Side chains at the interface of a minibinder and Sm protein F

The binder covers a surface of microsporidian Sm protein F made mostly of beta strands, where nonpolar side chains lie among polar and charged ones. The binder itself is a helical miniprotein of 79 residues.

Target sequence: MDGSCDKKPARENPKQFLQRMKNRSVRVALKWGQVYEGTLVASDNYFNILLDECTEREGEASVKIGEVSIRCNNIKRICEV

Starting binder: NNLEPGESEREQMERYVRMMLELVRDFGATMVEGAYEHLARKSGVEIAKEVVRLFVERYPKAVRAEPDIQAFLERVLAQ

Modelled complex:
């Protein structure tokens, strides 16, 4: 599905998005090129997140890493998978 | 069952204790609470409480530095 990472601020703010995506798969692109895909298991009011069952991708390399915590300030974008 | 390939139950507990330390040091009570809830759902309340017990025993200074986290973890251990 194209456009799944496209933000649509008119209908859903970031807090609502994270609440809706709890226990569901997300894709998180970091500002430095890593992309994580995993289950969103926790978030806080600063939009920091905890993922589980994660795969980290950077370039051609892909690694399963289990759980990862990510600070909001490192996130370039987050979207549904 | 949250075991990684080749991981023992003891190694899994150690991994979760390290996760708890990171969340306490670098995040806050909401993330700690969410992590506990996730662990209890996936591995059972008894395993989740044992992770909390080990964490508090091993890192009491980190827990005392964060009163909201301390209060939450004490409530977990009292249930």
């Amino acid at each position: 599905m194209d456009g799944s990472c496209d933000k649509k601020p008119a209908r859903e703010n970031p807090k609502q998005f994270l609440q809706r995506m709890k226990n569901r798969s997300v894709r998180v692109a970091l500002k430095w090129g890593q992309v994580y895909e995993g289950t969103l298991v926790a978030s806080d009011n600063y939009f920091n997140i905890l993922l589980d069952e994660c795969t980290e991708r950077e370039g051609e390399a892909s690694v399963k890493i289990g759980e990862v915590s990510i600070r909001c300030n490192n996130i370039k974008r987050i979207c549904e998978v | 069952n949250n075991l990684e390939p080749g991981e023992s139950e003891r190694e899994q507990m150690e991994r979760y204790v390290r996760m708890m330390l990171e969340l306490v040091r670098d995040f806050g009570a909401t993330m700690v609470e969410g992590a506990y809830e996730h662990l209890a759902r996936k591995s059972g309340v008894e395993i989740a409480k044992e992770v909390v017990r080990l964490f508090v025993e091993r890192y009491p200074k980190a827990v005392r530095a964060e009163p909201d986290i301390q209060a939450f973890l004490e409530r977990v251990l009292a249930q």

All structures and binding outcomes here are computer predictions, and none has been measured.

At the outset, binder helix 1 and the following loop run past target Glu67, Ser69 and Arg71, while helix 2 lies over the strands bearing target Val41, Asp44, Leu50 and Asp52. Each step makes substitutions in the parent, meaning the best binder so far.

Step 1 is D26L/E37S. Binder Asp26 makes a backbone hydrogen bond to target Arg71, and binder Glu37 forms a salt bridge with target Lys22. The variant ranks lower, so the parent stays. Leu26 keeps the backbone bond, but Ser37 has no lasting contact, which makes the lost charge pair a plausible cause.

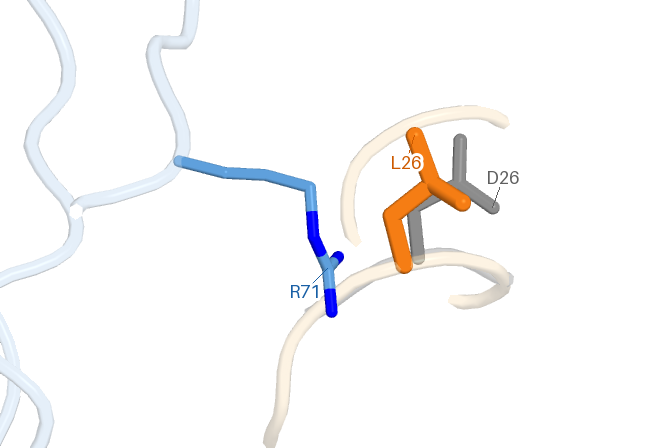
D26L beside target Arg71, with the old side chain in gray, the new one in orange and the target in blue. Only one of the repeated predictions is pictured each time, with dashes for its possible hydrogen bonds; the text follows the consensus of the predictions, so the two can differ.

Step 2 combines M19I/E22Q/L23F/M31E. Binder Met19 rests on target Leu50 and Glu67, Glu22 hydrogen-bonds to target Ser69, and Leu23 grazes target Leu50 and Ser69. Binder Met31 lies across target Ala42, Ser43, Asp44, Asn48, Ile49 and Leu50. The calculation strongly disfavors the variant, and it is dropped. No reliable pose emerges. A carboxylate at position 31, between target Leu50 and the acidic Asp44, is one suspect, though any of the four changes may contribute.

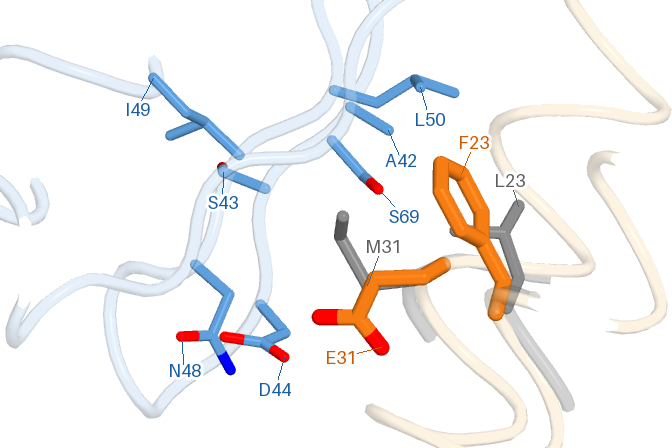
M31E and L23F laid onto the parent's pose, near target Asp44, Asn48, Leu50 and Ser69.

Step 3 is E22K/F55V. Binder Glu22 hydrogen-bonds to target Ser69, while Phe55, in helix 3, has no regular target partner. This variant is predicted to bind more tightly and becomes the parent. Lys22 keeps the bond, although binder Arg15 stops packing against target Glu67 and binder Glu37 loses its salt bridge. The contacts do not explain the gain. A positive charge may suit the neighborhood of target Glu67, but its effect cannot be separated from that of F55V.

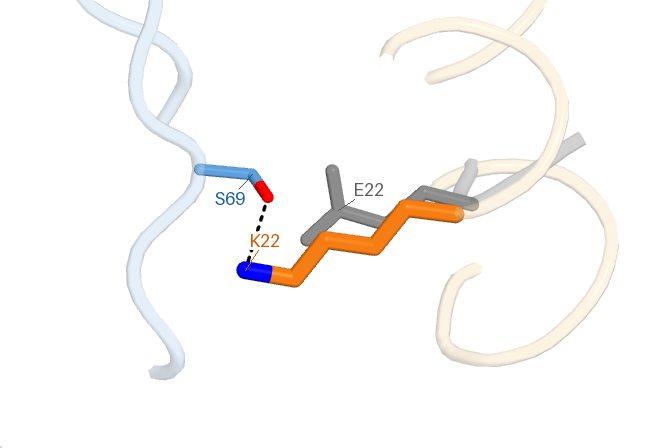
E22K beside target Ser69.

Step 4 makes M19N/L23N in helix 1, where Met19 lies against target Leu50 and Glu67, and Leu23 brushes target Leu50 and Ser69. The result is expected to be a weaker binder and is set aside. Asn19 packs against target Glu67 and Asn23 hydrogen-bonds to it, while binder Arg15 loses its salt bridge there. Neither asparagine reaches target Leu50, so the new polar bond may be poor compensation for lost nonpolar contact.

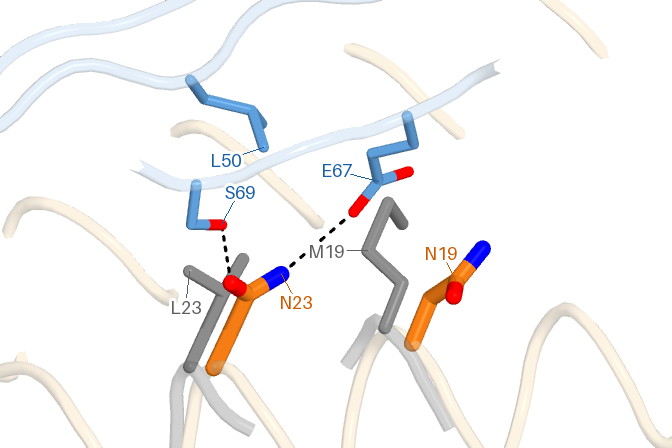
L23N and M19N with target Leu50, Glu67 and Ser69.

Step 5 is M19N/F27Y. Binder Met19 again starts on target Leu50 and Glu67, and Phe27, in the loop after helix 1, sits against target Asn48, Ser69, Ile70 and Arg71. The pair ranks higher, and both substitutions are carried forward. Tyr27 gives up target Ile70 but hydrogen-bonds to Ser69, which loses its bond to binder Lys22. Asn19 keeps target Glu67, and binder Leu23 now settles onto target Leu50. Since M19N also appears in step 4, the difference lies in gaining Tyr27, keeping Leu23, or both.

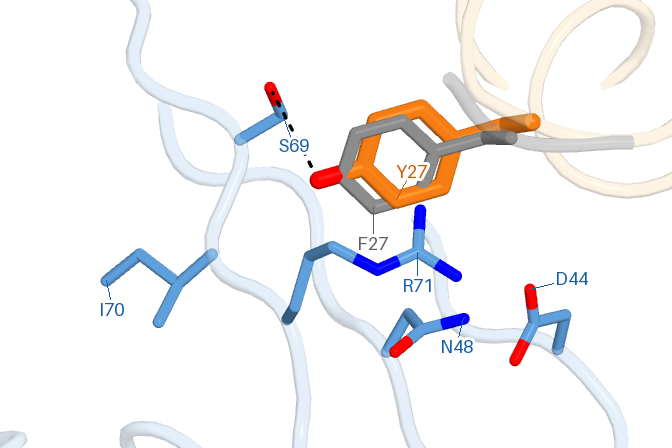
F27Y among target Asp44, Asn48, Ser69, Ile70 and Arg71.

Step 6 brings E4L/Y27F/G34A/A35G. Binder Glu4, in the opening loop, has no stable contact, and Tyr27 packs against target Asn48, Ser69 and Arg71, hydrogen-bonding to the serine. In helix 2, Gly34 skims target Val41 and Ala42, and Ala35 skims target Leu50. The calculation favors this set, which becomes the parent.

Leu4 now meets target Ile65, and the adjacent Pro5 meets target Lys64. Phe27 regains target Ile70, and binder Lys22 bonds to both the side chain and backbone of target Ser69. Binder Ala34 and Gly35 make only light contact, while Leu23 and Met31 lose some packing. The added nonpolar contact and the new bonds may both help, but no substitution is isolated.

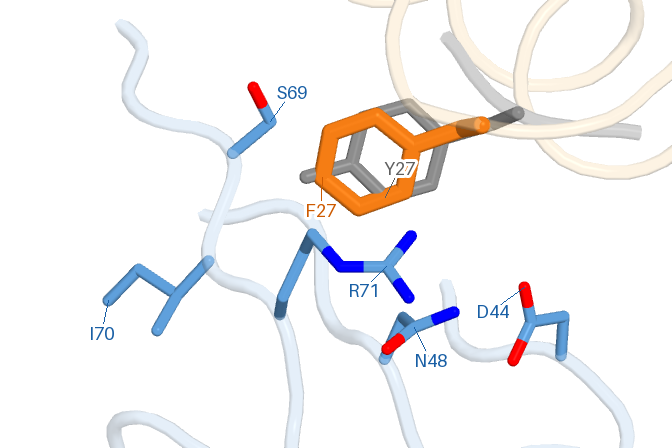
Y27F among target Asp44, Asn48, Ser69, Ile70 and Arg71.

Step 7 is K22Q/A34L. Binder Lys22 holds target Ser69 through hydrogen bonds, and Ala34 lightly touches target Ala42 and Leu50. The variant is predicted to bind far more weakly and is discarded. It cannot be placed with confidence. Leucine may be too bulky where helix 2 passes the strands, and losing the lysine may add to the cost.

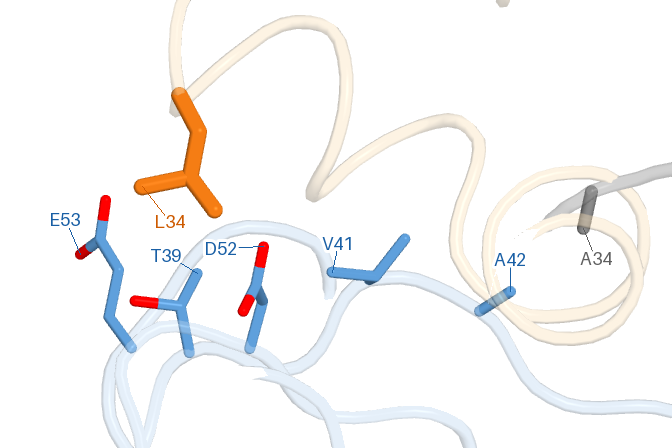
A34L laid onto the parent's pose, near target Val41, Ala42 and Asp52.

Step 8 places T30Q/M31R in helix 2. Thr30 leans on target Asp44, and Met31 on target Ser43, Asp44, Ile49 and Leu50. This design ranks far lower than the parent. Gln30 keeps its partner, but Arg31 reaches only target Asp44 and Leu50, and binder Asn19 and Lys22 lose their contacts. A charged group probably fits poorly where methionine lay, and it may disturb helix 1 as well.

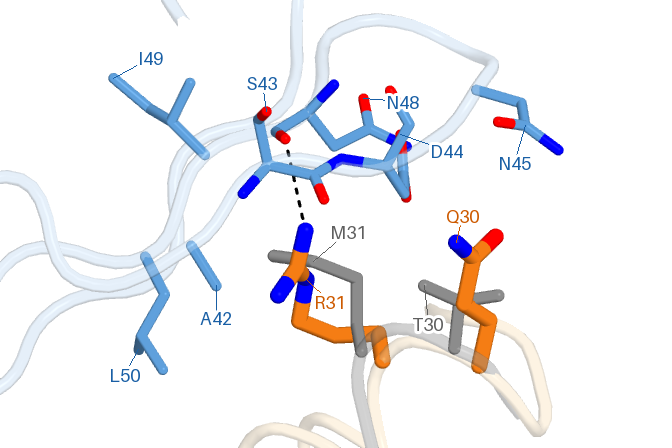
M31R and T30Q near target Ser43, Asp44, Ile49 and Leu50.

Step 9 is F27P/M31Y. Binder Phe27 covers target Asn48, Ser69, Ile70 and Arg71, and binder Met31 covers target Ser43, Asp44, Ile49 and Leu50. A much weaker binder is expected, and the parent stands. The pose is too uncertain to assign contacts. Proline removes an aromatic ring and restricts the loop, while tyrosine is broader and stiffer than methionine, so either could spoil the fit.

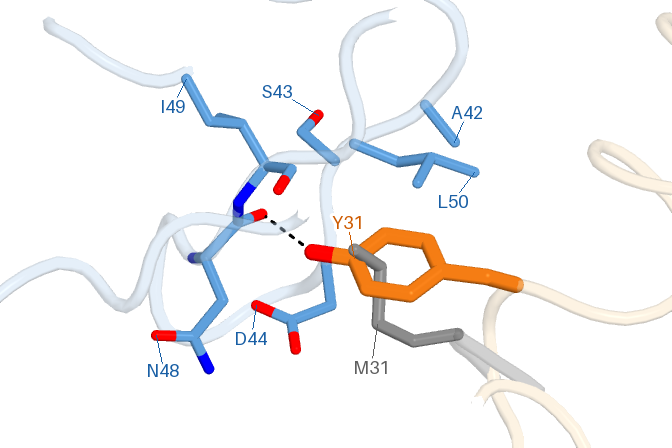
M31Y near target Ser43, Asp44, Ile49 and Leu50.

Step 10 makes R15V/L23N in helix 1. Arg15 grazes target Ile65, Gly66 and Glu67, and Leu23 grazes target Glu67 and Ser69. The pair is disfavored and is not kept. Val15 has no steady partner. Asn23 hydrogen-bonds to target Ser69, but binder Lys22 loses its bond to that side chain, and binder Pro5 leaves target Lys64. As in step 4, a new hydrogen bond from position 23 seems not to repay what is lost.

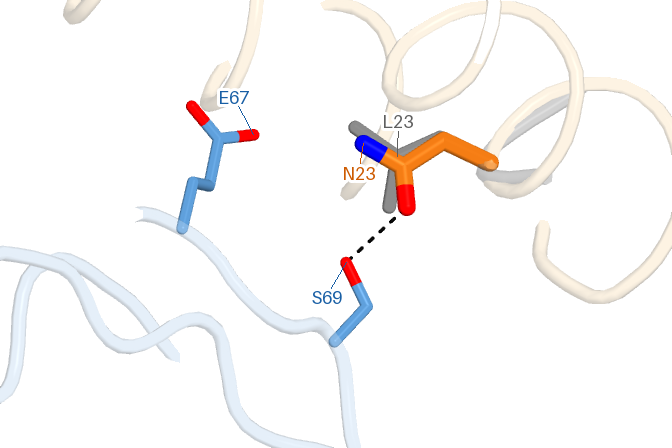
L23N with target Glu67 and Ser69.

Step 11 is H38R/K42R, in helix 2. His38 packs against target Val41 and Asp52 and hydrogen-bonds to the latter, which also forms a salt bridge with binder Lys42. Predicted binding is about unchanged, so the parent remains. Arg38 preserves the packing and pairs with target Asp52 and Glu53, while Arg42 keeps the existing bridge. This acidic patch appears to accept either set of donors, with no evident reward for extra salt bridges.

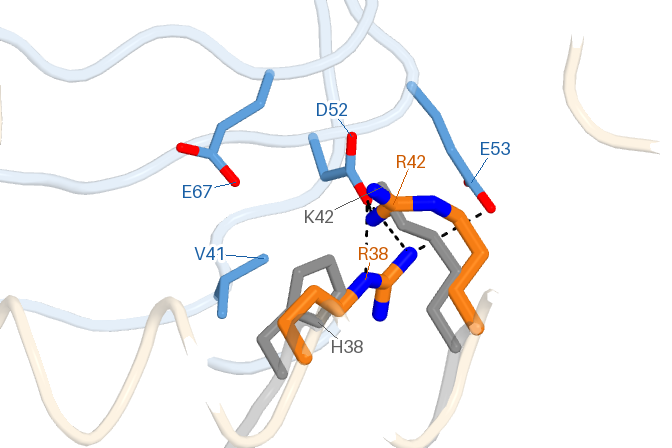
H38R and K42R with target Val41, Asp52, Glu53 and Glu67.

Step 12 pairs N19I/F27A. Binder Asn19 rests on target Glu67, and Phe27 on target Asn48, Ser69, Ile70 and Arg71. The variant is predicted to bind more weakly and is dropped. Ile19 retains its contact, whereas Ala27 only skims target Asp44 and Asn48. Loss of the ring's broad packing surface is the likelier cause, even though binder Lys22 and Asp26 pick up some packing nearby.

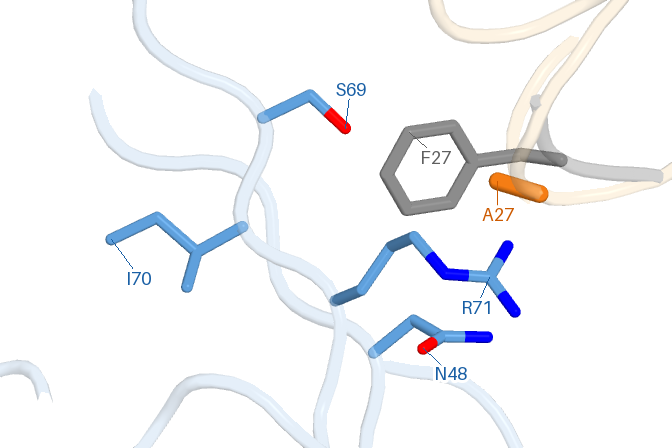
F27A with target Asn48, Ser69, Ile70 and Arg71.

Step 13 changes helix 1 with R15A/K22A/L23E/D26E. Arg15 brushes target Ile65 through Glu67, Lys22 bonds to target Ser69, Leu23 brushes target Glu67 and Ser69, and Asp26 makes its backbone bond to target Arg71. The set ranks far lower and is discarded. Glu26 keeps the backbone bond, but neither alanine holds a contact, and binder Met31 leaves target Leu50. Glu23 sits close to target Glu67, so charge repulsion probably compounds the lost hydrogen bonds.

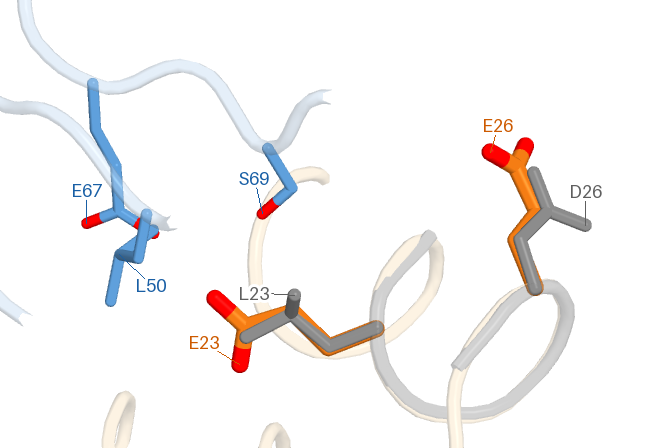
L23E and D26E with target Leu50, Glu67 and Ser69.

Step 14 is D26E/G35S. Binder Asp26 has its backbone bond to target Arg71, and Gly35 just reaches target Leu50. The variant ranks about level with the parent, which is retained. The backbone bond persists, and Ser35 adds a hydrogen bond to target Glu67 without evident benefit. D26E thus looks tolerable, suggesting that the other substitutions account for step 13.

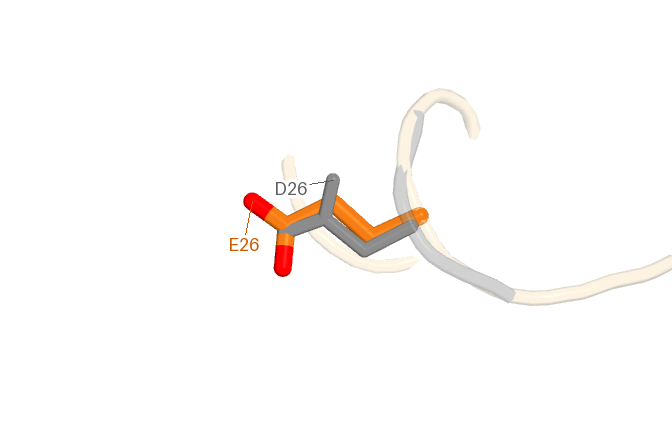
A close view of D26E on the binder.

Step 15 combines D26N/A34G/A65K/A71K. Binder Asp26 bonds to target Arg71, and Ala34 skims target Ala42 and Leu50. Binder Ala65 and Ala71, in helices 4 and 5, have no regular contact. The calculation has no clear preference, and the parent stays. Asn26 and Gly34 behave like the residues they replace, and neither new lysine engages the target. Because the bond at position 26 involves backbone, it plausibly depends little on the side chain.

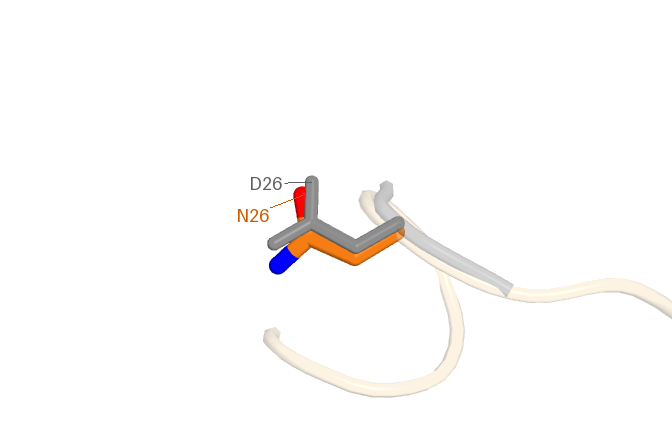
A close view of D26N on the binder.

Step 16 is N19S/K42G. Binder Asn19 lies against target Glu67, and binder Lys42 pairs with target Asp52. This is expected to be a far weaker binder and is not kept. No dependable pose is found. Glycine removes the charge needed for the salt bridge and tends to loosen helices, while serine offers less packing surface, so both changes may matter.

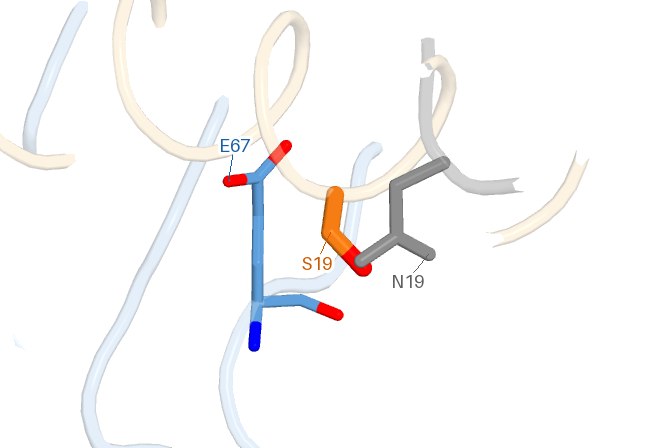
N19S laid onto the parent's pose, beside target Glu67.

Step 17 makes P5S/L23F. Binder Pro5 rests on target Lys64, and Leu23 lightly touches target Glu67 and Ser69. The pair is heavily disfavored, leaving the parent in place. Phe23 packs against target Leu50 and Ser69, but Ser5 holds no contact and binder Asn19 leaves target Glu67. The ring may gain its packing at a neighbor's expense, while the opening loop loses proline's contact and stiffness.

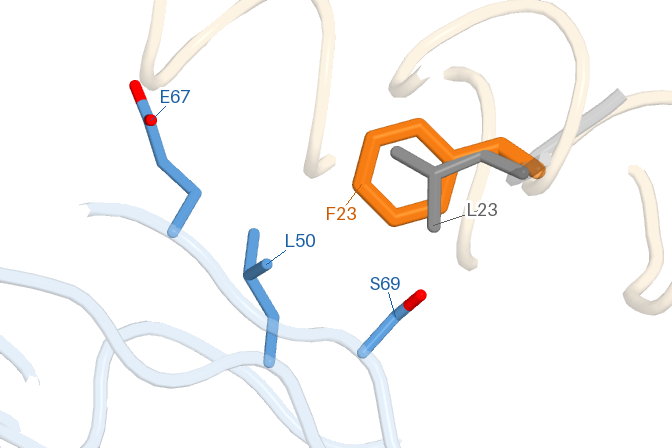
L23F with target Leu50, Glu67 and Ser69.

Step 18 is N19M/A29K. Binder Asn19 touches target Glu67, and Ala29, in helix 2, has no stable partner. The variant ranks far lower and is dropped. Its pose is uncertain, so contacts offer no explanation. Methionine occupies position 19 in earlier parents, which casts suspicion on Lys29, although methionine might also fit less well in its changed surroundings.

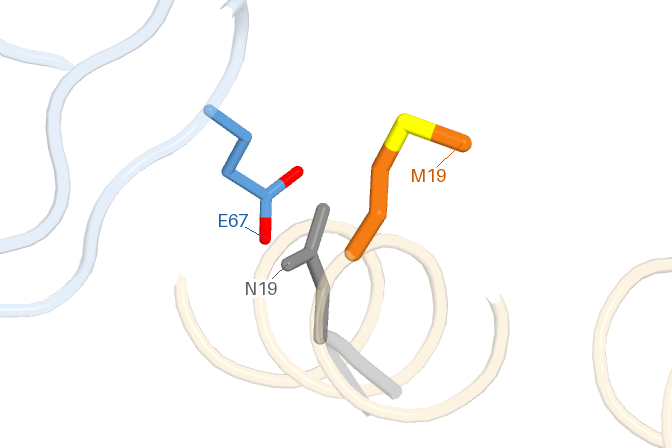
N19M laid onto the parent's pose, beside target Glu67.

Step 19 is R15K/K22H. Binder Arg15 skims target Ile65 through Glu67, and binder Lys22 bonds to the backbone and side chain of target Ser69. Weaker binding is predicted, and the parent is kept. Lys15 has no lasting contact, His22 keeps only the side-chain bond, and binder Pro5 leaves target Lys64. Histidine may lack lysine's reach and charge, though R15K could share the cost.

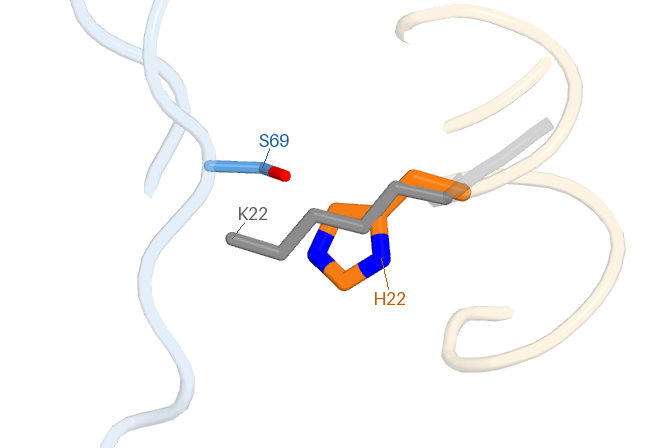
K22H beside target Ser69.

The best design overall comes from step 6. It carries E4L/M19N/E22K/G34A/A35G/F55V, ranks far higher than the start and has a confidently predicted interface.

Final binder: NNLLPGESEREQMERYVRNMLKLVRDFGATMVEAGYEHLARKSGVEIAKEVVRLVVERYPKAVRAEPDIQAFLERVLAQ

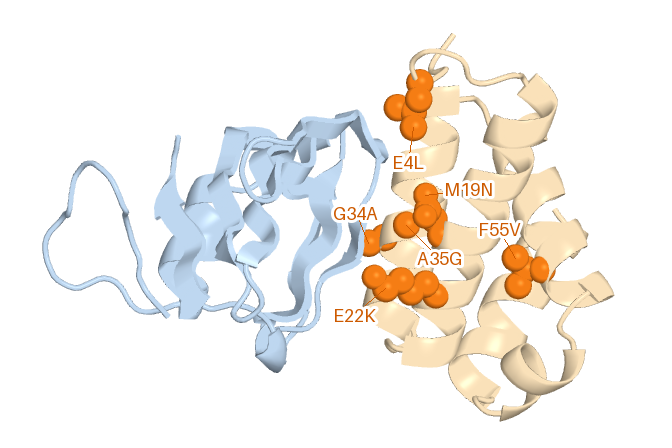
The final complex, with the target in pale blue, the binder in pale orange and side chains that differ from the start as orange spheres.

Against this target, the predictions favor an aromatic ring at binder position 27, lying on target Asn48 and Ser69 through Arg71, and a flexible, nonpolar methionine at 31, spanning target Asp44 and Leu50. Around them they favor lysine at 22 for target Ser69, leucine at 23, and Leu4 and Pro5 against target Ile65 and Lys64. Binder Asn19 and Thr30 add packing on target Glu67 and Asp44. Histidine or arginine at 38 and a positive side chain at 42 suit target Asp52, while binder position 26 accepts aspartate, glutamate or asparagine and position 34 accepts glycine or alanine.

The predictions disfavor variants with charged or aromatic residues at binder position 31, no aromatic ring at 27, polar or aromatic replacements at 23, a bulky residue at 34 or glycine at 42. Since every step changes several residues together, each of these preferences remains an inference.